Reshaping a minibinder against a pentapeptide repeat protein

The target, from a pentapeptide repeat-containing protein of Emiliania huxleyi: MGQANAARDELYDLRECKMSGTDAGGFDLSGALMEKGDFSGTNFKESQLSKAYAPGAKFDGADFSNGVVDRAYFNGASFKARLGSRLAGAVFSNAVLSGTTFENADLSDTDWTDAYIGMFDQKKLCKNPTLQGENAKTGAPTRESAGCGPSA

The starting binder, 90 residues long: DERAEREELRREIKAFRRYIRDLTLKEFELLMRGQGESVISIQEELAELAGQGERAGEVRGLDYLDPAQIAKVKATMLDFLRKLIRALEQ

Predicted structure:
Amino acid sequence: MGQANAARDELYDLRECKMSGTDAGGFDLSGALMEKGDFSGTNFKESQLSKAYAPGAKFDGADFSNGVVDRAYFNGASFKARLGSRLAGAVFSNAVLSGTTFENADLSDTDWTDAYIGMFDQKKLCKNPTLQGENAKTGAPTRESAGCGPSA
Amino acid sequence: DERAEREELRREIKAFRRYIRDLTLKEFELLMRGQGESVISIQEELAELAGQGERAGEVRGLDYLDPAQIAKVKATMLDFLRKLIRALEQ
């Protein structure tokens, strides 16, 4: 709660950090530098990563359930989910995601409004069977926000 | 093909400019400190294009800049990125 009032001056530098398997749930990491970091399996449930700078970072198997990742810069990042990157309920509105991989991730109830996704990456996103639902925080219909057609 | 690659680059720079625009000054300052030489290179080009005449060594010293000066650097960077986006349209 204290992070929400006037004390959001603390910014994190996590470039090339090795945080795999750690617990950062509920943290306010807004504006954090995460470039080329290894956050595989890291718990980011309900965390704030608004405007985080994370090109080339690894989030394989990480849990962003109900996280707020709006306006973040993730070009070239990976959210591969061999055992489940969980993005359920996450907000990616206005994020920059060119070259970002979401293979097999749980995308239920996500918000992709105005996110920048390369054309081929968008096609892959739209084929993910979990891309369904509506974001509880923003009200965005998940498939529509990603620019996808109705689920077949 | 070269035209498709140019358009893709333009869109990516446009997305990056949007990202920079939305940063607070504190977030922008942290980003610049973390990028080292690559940001210095961009800042040198920005200063040259904007006619500000800043020396390259002073860019490395962002610690010496107050918030108003950091705001000028951010504004100059946004202006440079806008000009680059326009140049890639043709």
């Amino acid at each position: 709660m204290g992070q929400a009032n006037a004390a959001r001056d603390e910014l994190y530098d996590l470039r090339e950090c090795k945080m795999s398997g750690t617990d950062a749930g509920g943290f306010d990491l807004s504006g954090a530098l995460m470039e080329k970091g290894d956050f595989s399996g890291t718990n980011f449930k309900e965390s704030q990563l608004s405007k985080a700078y994370a090109p080339g970072a690894k989030f394989d198997g990480a849990d962003f359930s109900n996280g707020v990742v709006d306006r973040a810069y993730f070009n070239g990042a990976s959210f591969k989910a061999r055992l489940g990157s969980r993005l359920a309920g996450a907000v990616f509105s206005n994020a920059v995601l060119s070259g970002t991989t979401f293979e097999n991730a749980d995308l239920s109830d996500t918000d992709w409004t105005d996110a920048y996704i390369g054309m081929f990456d968008q096609k892959k996103l739209c084929k993910n069977p979990t891309l369904q639902g509506e974001n509880a925080k923003t009200g965005a219909p998940t498939r529509e926000s990603a620019g996808c057609g109705p689920s077949a | 093909d070269e035209r498709a690659e140019r358009e893709e680059l333009r869109r990516e720079i446009k997305a990056f400019r949007r990202y920079i625009r939305d940063l607070t000054l504190k977030e922008f300052e942290l980003l610049m400190r973390g990028q080292g030489e690559s940001v210095i290179s961009i800042q040198e080009e920005l200063a040259e294009l904007a006619g500000q005449g800043e020396r390259a060594g002073e860019v490395r010293g962002l610690d010496y800049l107050d918030p108003a000066q950091i705001a000028k650097v951010k504004a100059t960077m946004l202006d440079f990125l806008r000009k680059l986006i326009r140049a890639l349209e043709q």

The site consists almost entirely of target loops. The binder's first helix lies across target Tyr73, Val96 and Tyr116, while its second meets target Leu11, Leu33, Lys51 and Tyr53. All structures and outcomes here are computed, and none has been measured.

1. Can the R11E, D22L, L23M variant out-bind the starting design? Result: No, it is predicted to fall far short. Originally, binder Arg11 rests on target Tyr116, binder Leu23 on target Lys51, and binder Asp22 grazes target Lys51 and Arg71. The variant cannot be placed reliably, so its contacts are unknown. Reversing one charge and removing an acid near basic target residues may both hurt.

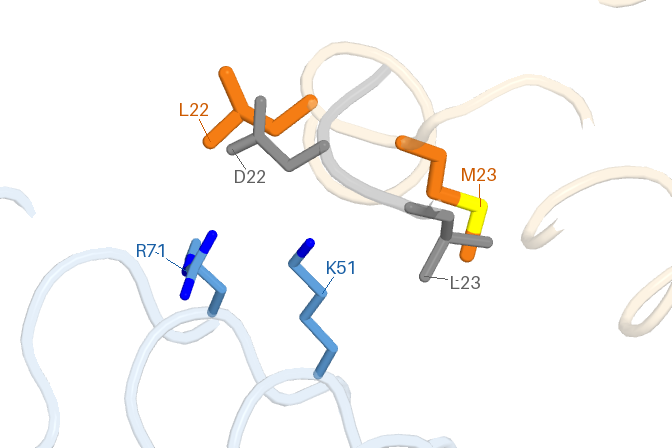
D22L and L23M beside target Lys51 and Arg71, with old side chains gray, new ones orange and target residues blue. The close-ups each come from a single predicted structure, whose polar contacts are dashed; the discussion ignores those that don't recur across predictions.

2. How would F16I and E27H change the binder's engagement with the target? Result: They greatly weaken predicted engagement, leaving no dependable model of the complex. In the starting design, binder Phe16 lies against target Tyr73, and binder Glu27 forms a salt bridge with target Lys51. Histidine has no negative charge to offer that lysine, a plausible cause.

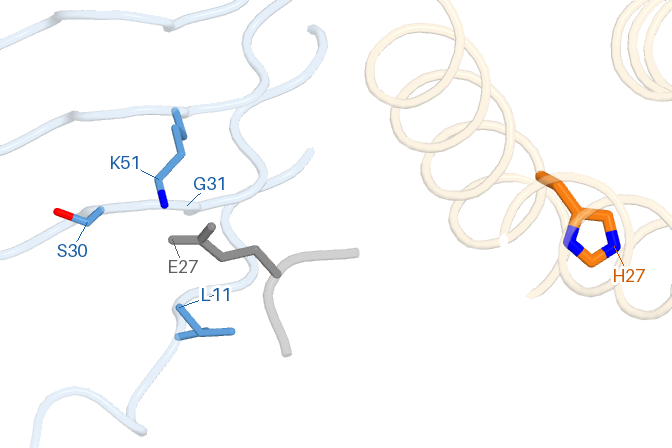
E27H, overlaid on the earlier design's pose, with target Leu11, Ser30, Gly31 and Lys51.

3. Does binding get worse or better with D22Q, L30M and G34Y? Result: Worse, by the prediction. Beforehand, binder Leu30 sits against target Leu11 and Leu33, and the backbone of binder Gly34 hydrogen-bonds to target Arg15. The new arrangement is uncertain, so the effects of a neutral glutamine, a flexible methionine and a bulky tyrosine cannot be separated.

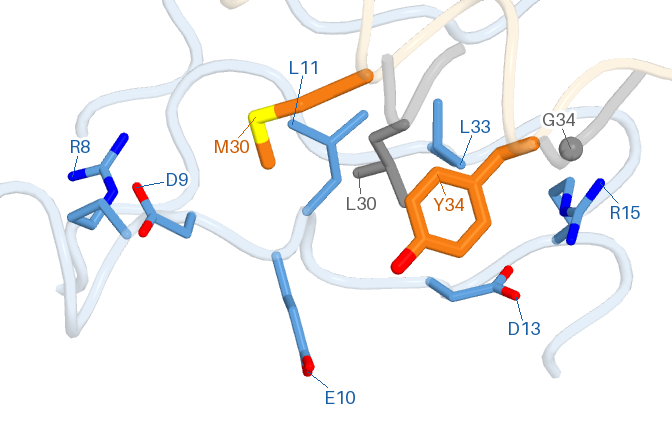
L30M and G34Y near target Leu11, Asp13, Arg15 and Leu33.

4. Can the E7R, F16L, Q69K variant out-bind the starting design? Result: No, its predicted binding is far weaker, and its position is unresolved. Of the replaced binder residues, only Phe16 steadily touches the target, at Tyr73. Leucine may fit there poorly, or the added positive charge may act indirectly.

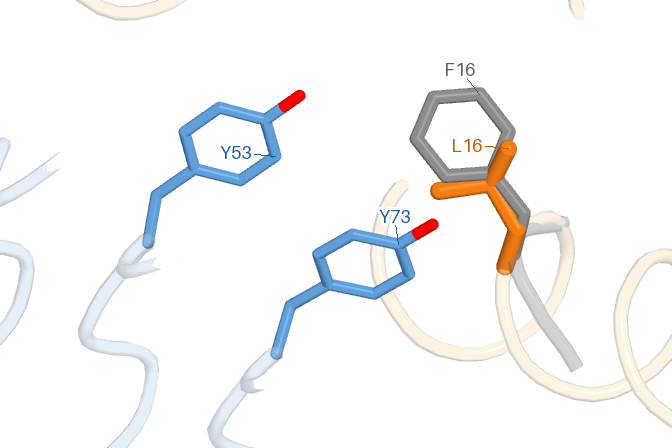
F16L with target Tyr53 and Tyr73.

5. How would D22P, K26S and E27H change engagement? Result: They weaken it sharply in the model, and no clear binding mode emerges. The starting salt bridges join binder Lys26 to target Asp9 and binder Glu27 to target Lys51. These substitutions remove the binder's charges from those pairs, and proline may also distort the end of the first helix.

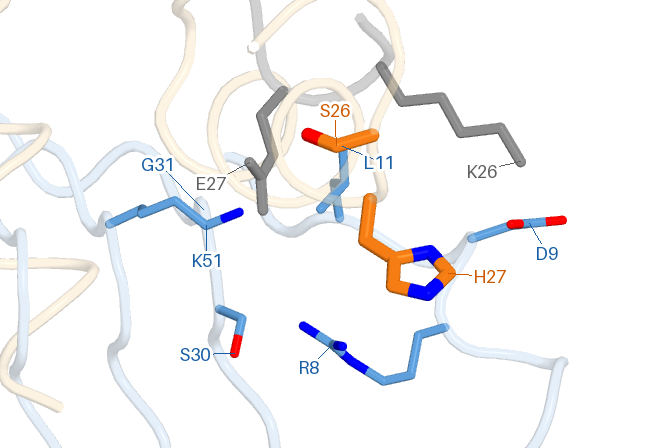
E27H and K26S, overlaid on the earlier design's pose, near target Asp9, Leu11 and Lys51.

6. Is binding worse or better with A15F and F16L? Result: Much worse, the prediction suggests. Binder Ala15 tucks its methyl group against target Val96 and Tyr116, where a phenyl ring may be too large. That is an inference, since the variant has no trustworthy placement and F16L also alters the side chain facing target Tyr73.

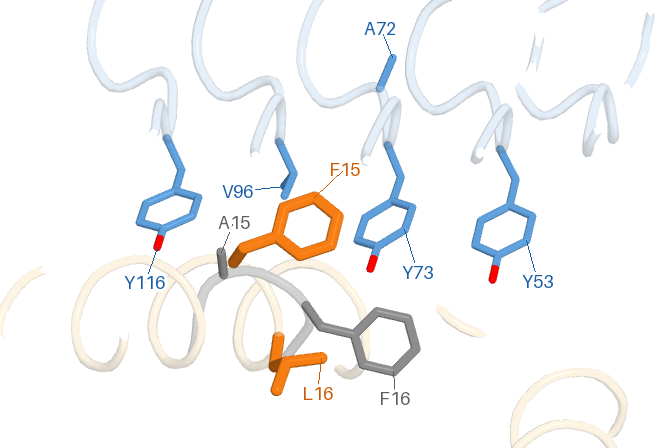
A15F and F16L, overlaid on the earlier design's pose, near target Tyr73, Val96 and Tyr116.

7. Can the Y19F, L30W, L31I variant out-bind the starting design? Result: No, it is computed to fall far short, with its contacts undetermined. Binder Tyr19 nestles among target Lys51, Tyr53 and Tyr73 and hydrogen-bonds to the Lys51 backbone, which phenylalanine's side chain cannot do. Large tryptophan and beta-branched isoleucine may also fit poorly where the binder's leucines meet target Leu33.

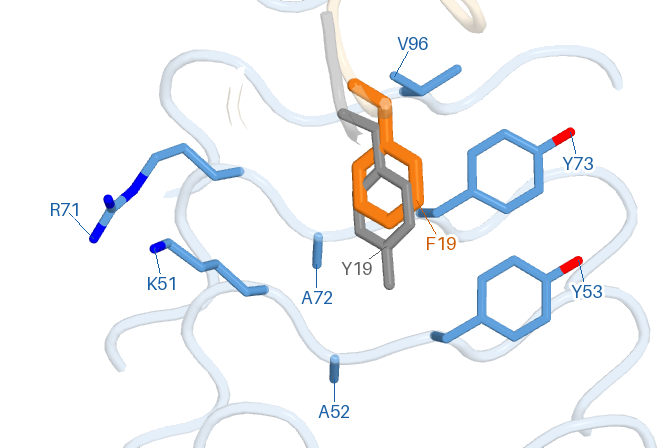
Y19F among target Lys51, Tyr53, Ala72 and Tyr73.

8. What would A15G and Y19E do to engagement? Result: They severely weaken predicted engagement. Glycine removes the methyl group facing target Val96 and Tyr116 and tends to loosen helices. Glutamate puts a charge in place of the ring that meets target Tyr53 and Tyr73. Either could matter, but the modelled complex is too uncertain to tell.

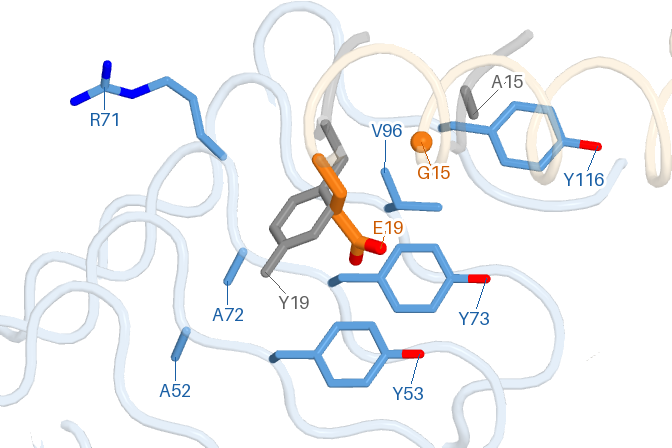
Y19E and A15G, overlaid on the earlier design's pose, near target Tyr53, Tyr73, Val96 and Tyr116.

9. Does binding get worse or better with E8D, F16I and L30F? Result: Better, according to the prediction. Binder Phe30 keeps leucine's contacts with target Leu11 and Leu33 and extends to Tyr12 and Asp13. Where binder Glu8 only brushes target Tyr116, Asp8 hydrogen-bonds to it and to the target's Met119 backbone. Binder Ile16 still meets target Tyr73, which casts suspicion on E27H in round 2. Elsewhere, binder Glu12 gains a hydrogen bond to target Ser98, while binder Arg18 loses its bond to target Asn94. Broader coverage may explain the gain, though no substitution is tested alone. All three are carried forward.

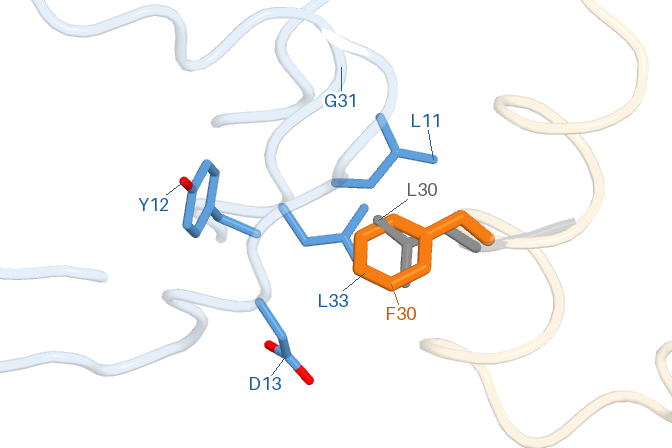
L30F with target Leu11, Tyr12, Asp13 and Leu33.

10. Can the D8N, Q43L variant out-bind the best design so far? Result: Yes, by a wide predicted margin. Binder Asn8 touches target Met119 and hydrogen-bonds through its own backbone to target Tyr116, but lacks aspartate's bond to Met119. Neither glutamine nor leucine at binder position 43 steadily touches the target. The contacts do not explain the gain; leucine might stabilize the second helix. Both substitutions are kept.

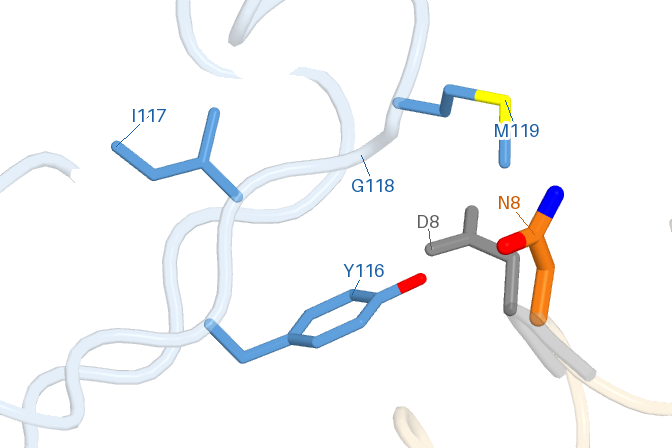
D8N beside target Tyr116, Ile117, Gly118 and Met119.

11. How would I16L, L31F and S38T change engagement? Result: Modelled engagement is far weaker than for the round 10 design. Binder Leu16 still meets target Tyr73, but binder Phe31 gives up target Leu33, keeping only Tyr53. Binder Thr38 loses serine's hydrogen bonds to target Glu35 and Tyr53. Binder Asn8 loses its contacts too, suggesting that extra bulk may shift the whole binder.

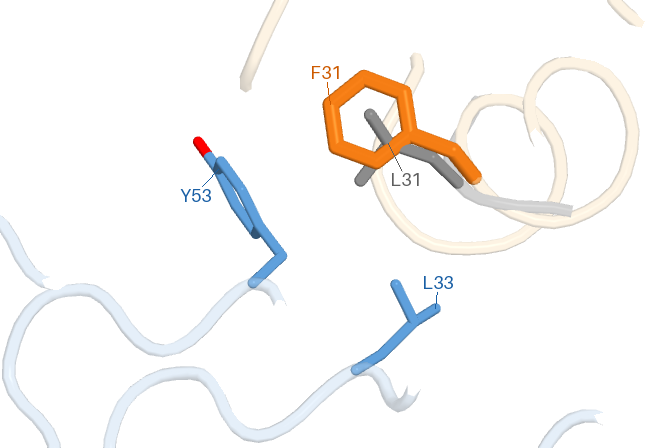
L31F with target Leu33 and Tyr53.

12. Is binding worse or better with A15V, R18Y and I42L? Result: It is expected to be worse. Binder Val15 retains alanine's partners. Binder Tyr18, however, has no lasting contact, whereas arginine reaches target Asn94 and hydrogen-bonds to the target's Asp114 backbone. Binder Leu42 keeps target Tyr73 but loses Tyr53. Either loss could contribute.

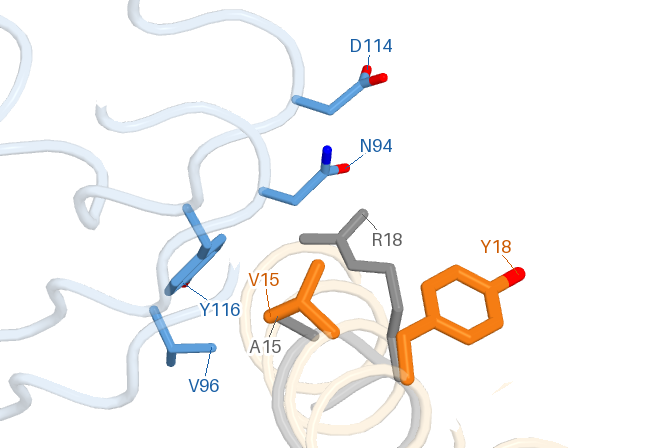
A15V and R18Y with target Asn94, Val96, Asp114 and Tyr116.

13. Can the R11G, E12Y, I42L variant out-bind the best design so far? Result: No, it is predicted to fall short. Without arginine's long side chain, binder Gly11 hardly reaches target Tyr116. Binder Tyr12 preserves glutamate's hydrogen bond to target Asn75 but not to Ser98, and binder Leu42 again loses target Tyr53. The cost may be spread across these positions.

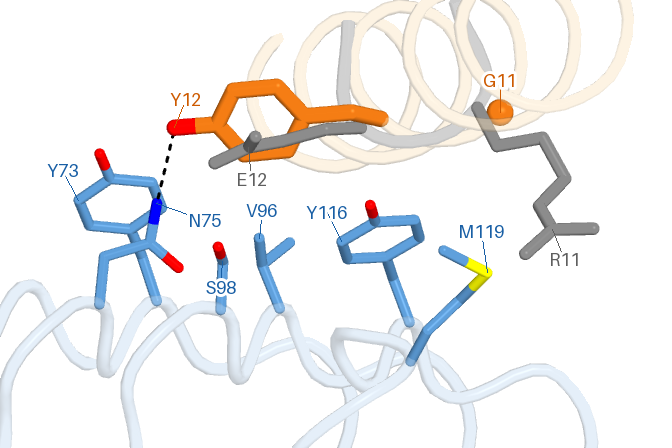
E12Y and R11G near target Asn75, Ser98 and Tyr116.

14. How would N8D and A56K change engagement? Result: They leave predicted engagement about the same, and neither is kept. Like asparagine, binder Asp8 contacts target Tyr116 and Met119, while binder position 56 has no steady partner before or after. Either residue seems acceptable at position 8, which hints, without proof, that Q43L matters in round 10.

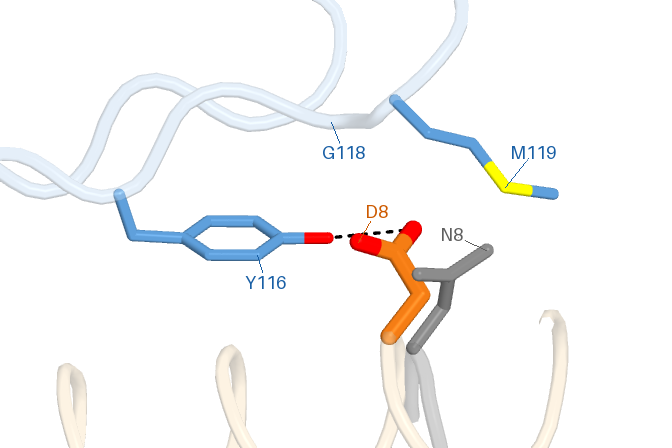
N8D beside target Tyr116, Gly118 and Met119.

15. Does binding get worse or better with D22E, G34Y and V39L? Result: Most likely neither, as the prediction is about level. Binder Glu22, longer than aspartate, forms a salt bridge with target Arg71. Binder Tyr34 keeps glycine's backbone bond to target Arg15 and adds contact with target Leu33. However, binder Leu39 draws away from target Tyr53, and binder Asn8 from target Met119. Gains and losses may cancel, and the round 10 design stays.

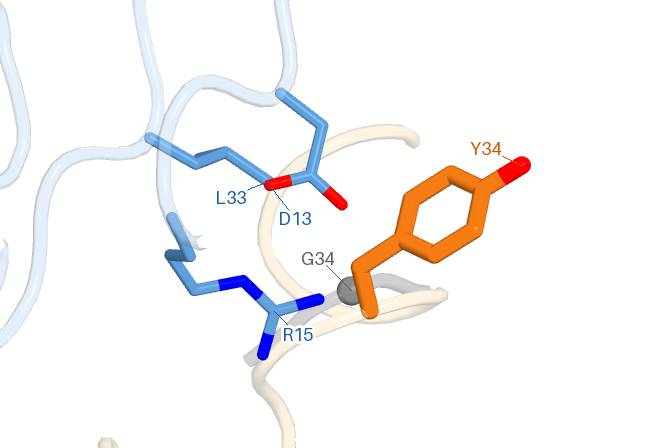
G34Y with target Asp13, Arg15 and Leu33.

16. Can the I16H, K26Y, Q35K variant out-bind the best design so far? Result: No, its computed binding falls far short. Binder His16 adds a hydrogen bond to target Tyr73, but binder Tyr26 loses lysine's bond to the target's Asp9 backbone. Binder Lys35 replaces a hydrogen bond to target Glu35 with a salt bridge, yet brings positive charge close to target Arg15. Binder Glu12 also loses its bonds to target Asn75 and Ser98. Repulsion and lost bonds plausibly outweigh the additions.

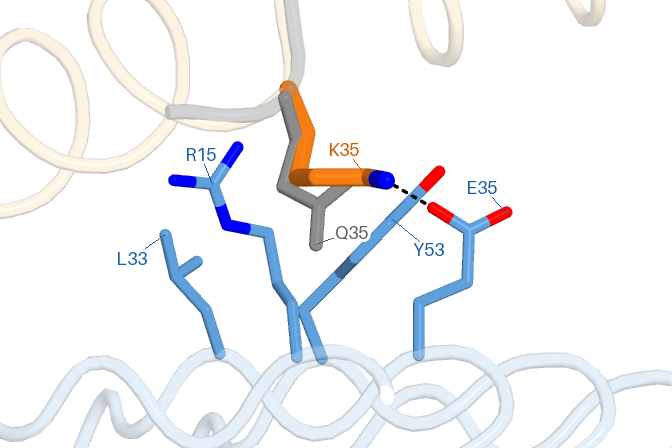
Q35K with target Arg15, Leu33, Glu35 and Tyr53.

The best design overall comes from round 10. It differs from the start by E8N, F16I, L30F and Q43L, and is predicted to bind far better.

Its sequence: DERAERENLRREIKAIRRYIRDLTLKEFEFLMRGQGESVISILEELAELAGQGERAGEVRGLDYLDPAQIAKVKATMLDFLRKLIRALEQ

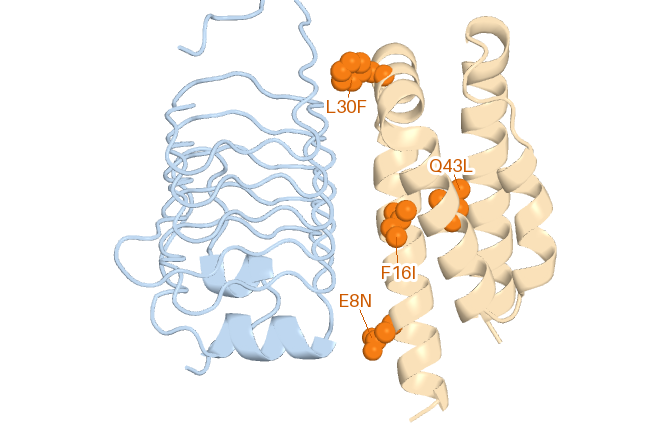
The whole final complex, with the target pale blue, the binder pale orange and side chains that differ from the start as orange spheres.

The predictions favor a binder that covers this target's tyrosines and leucines with closely fitting side chains. On the binder's first helix, that means a small Ala15 against target Val96 and Tyr116, Ile16 against target Tyr73, and Tyr19 supplying both a ring and a hydrogen bond to the target's Lys51 backbone. Around them, the binder's Asn8 or Asp8, long Arg11 and Arg18, and acidic Glu12 provide packing and hydrogen bonds.

On the second helix, they favor aromatic Phe30 over target Leu11 and Leu33, with the binder's aliphatic Leu31, Val39 and Ile42 around target Tyr53. The preferred polar pairings are binder Lys26 with target Asp9, binder Glu27 with target Lys51, and the binder's neutral Gln35 and Ser38 with target Glu35. Binder Leu43 is worth retaining despite having no steady contact.

The predictions disfavor designs that remove the charge at binder position 27, replace Tyr19 or Arg18, put leucine at 16 or 42, enlarge 15, 31 or 38, or bring a positive charge near target Arg15. Because every round combines substitutions, each of these preferences remains an inference.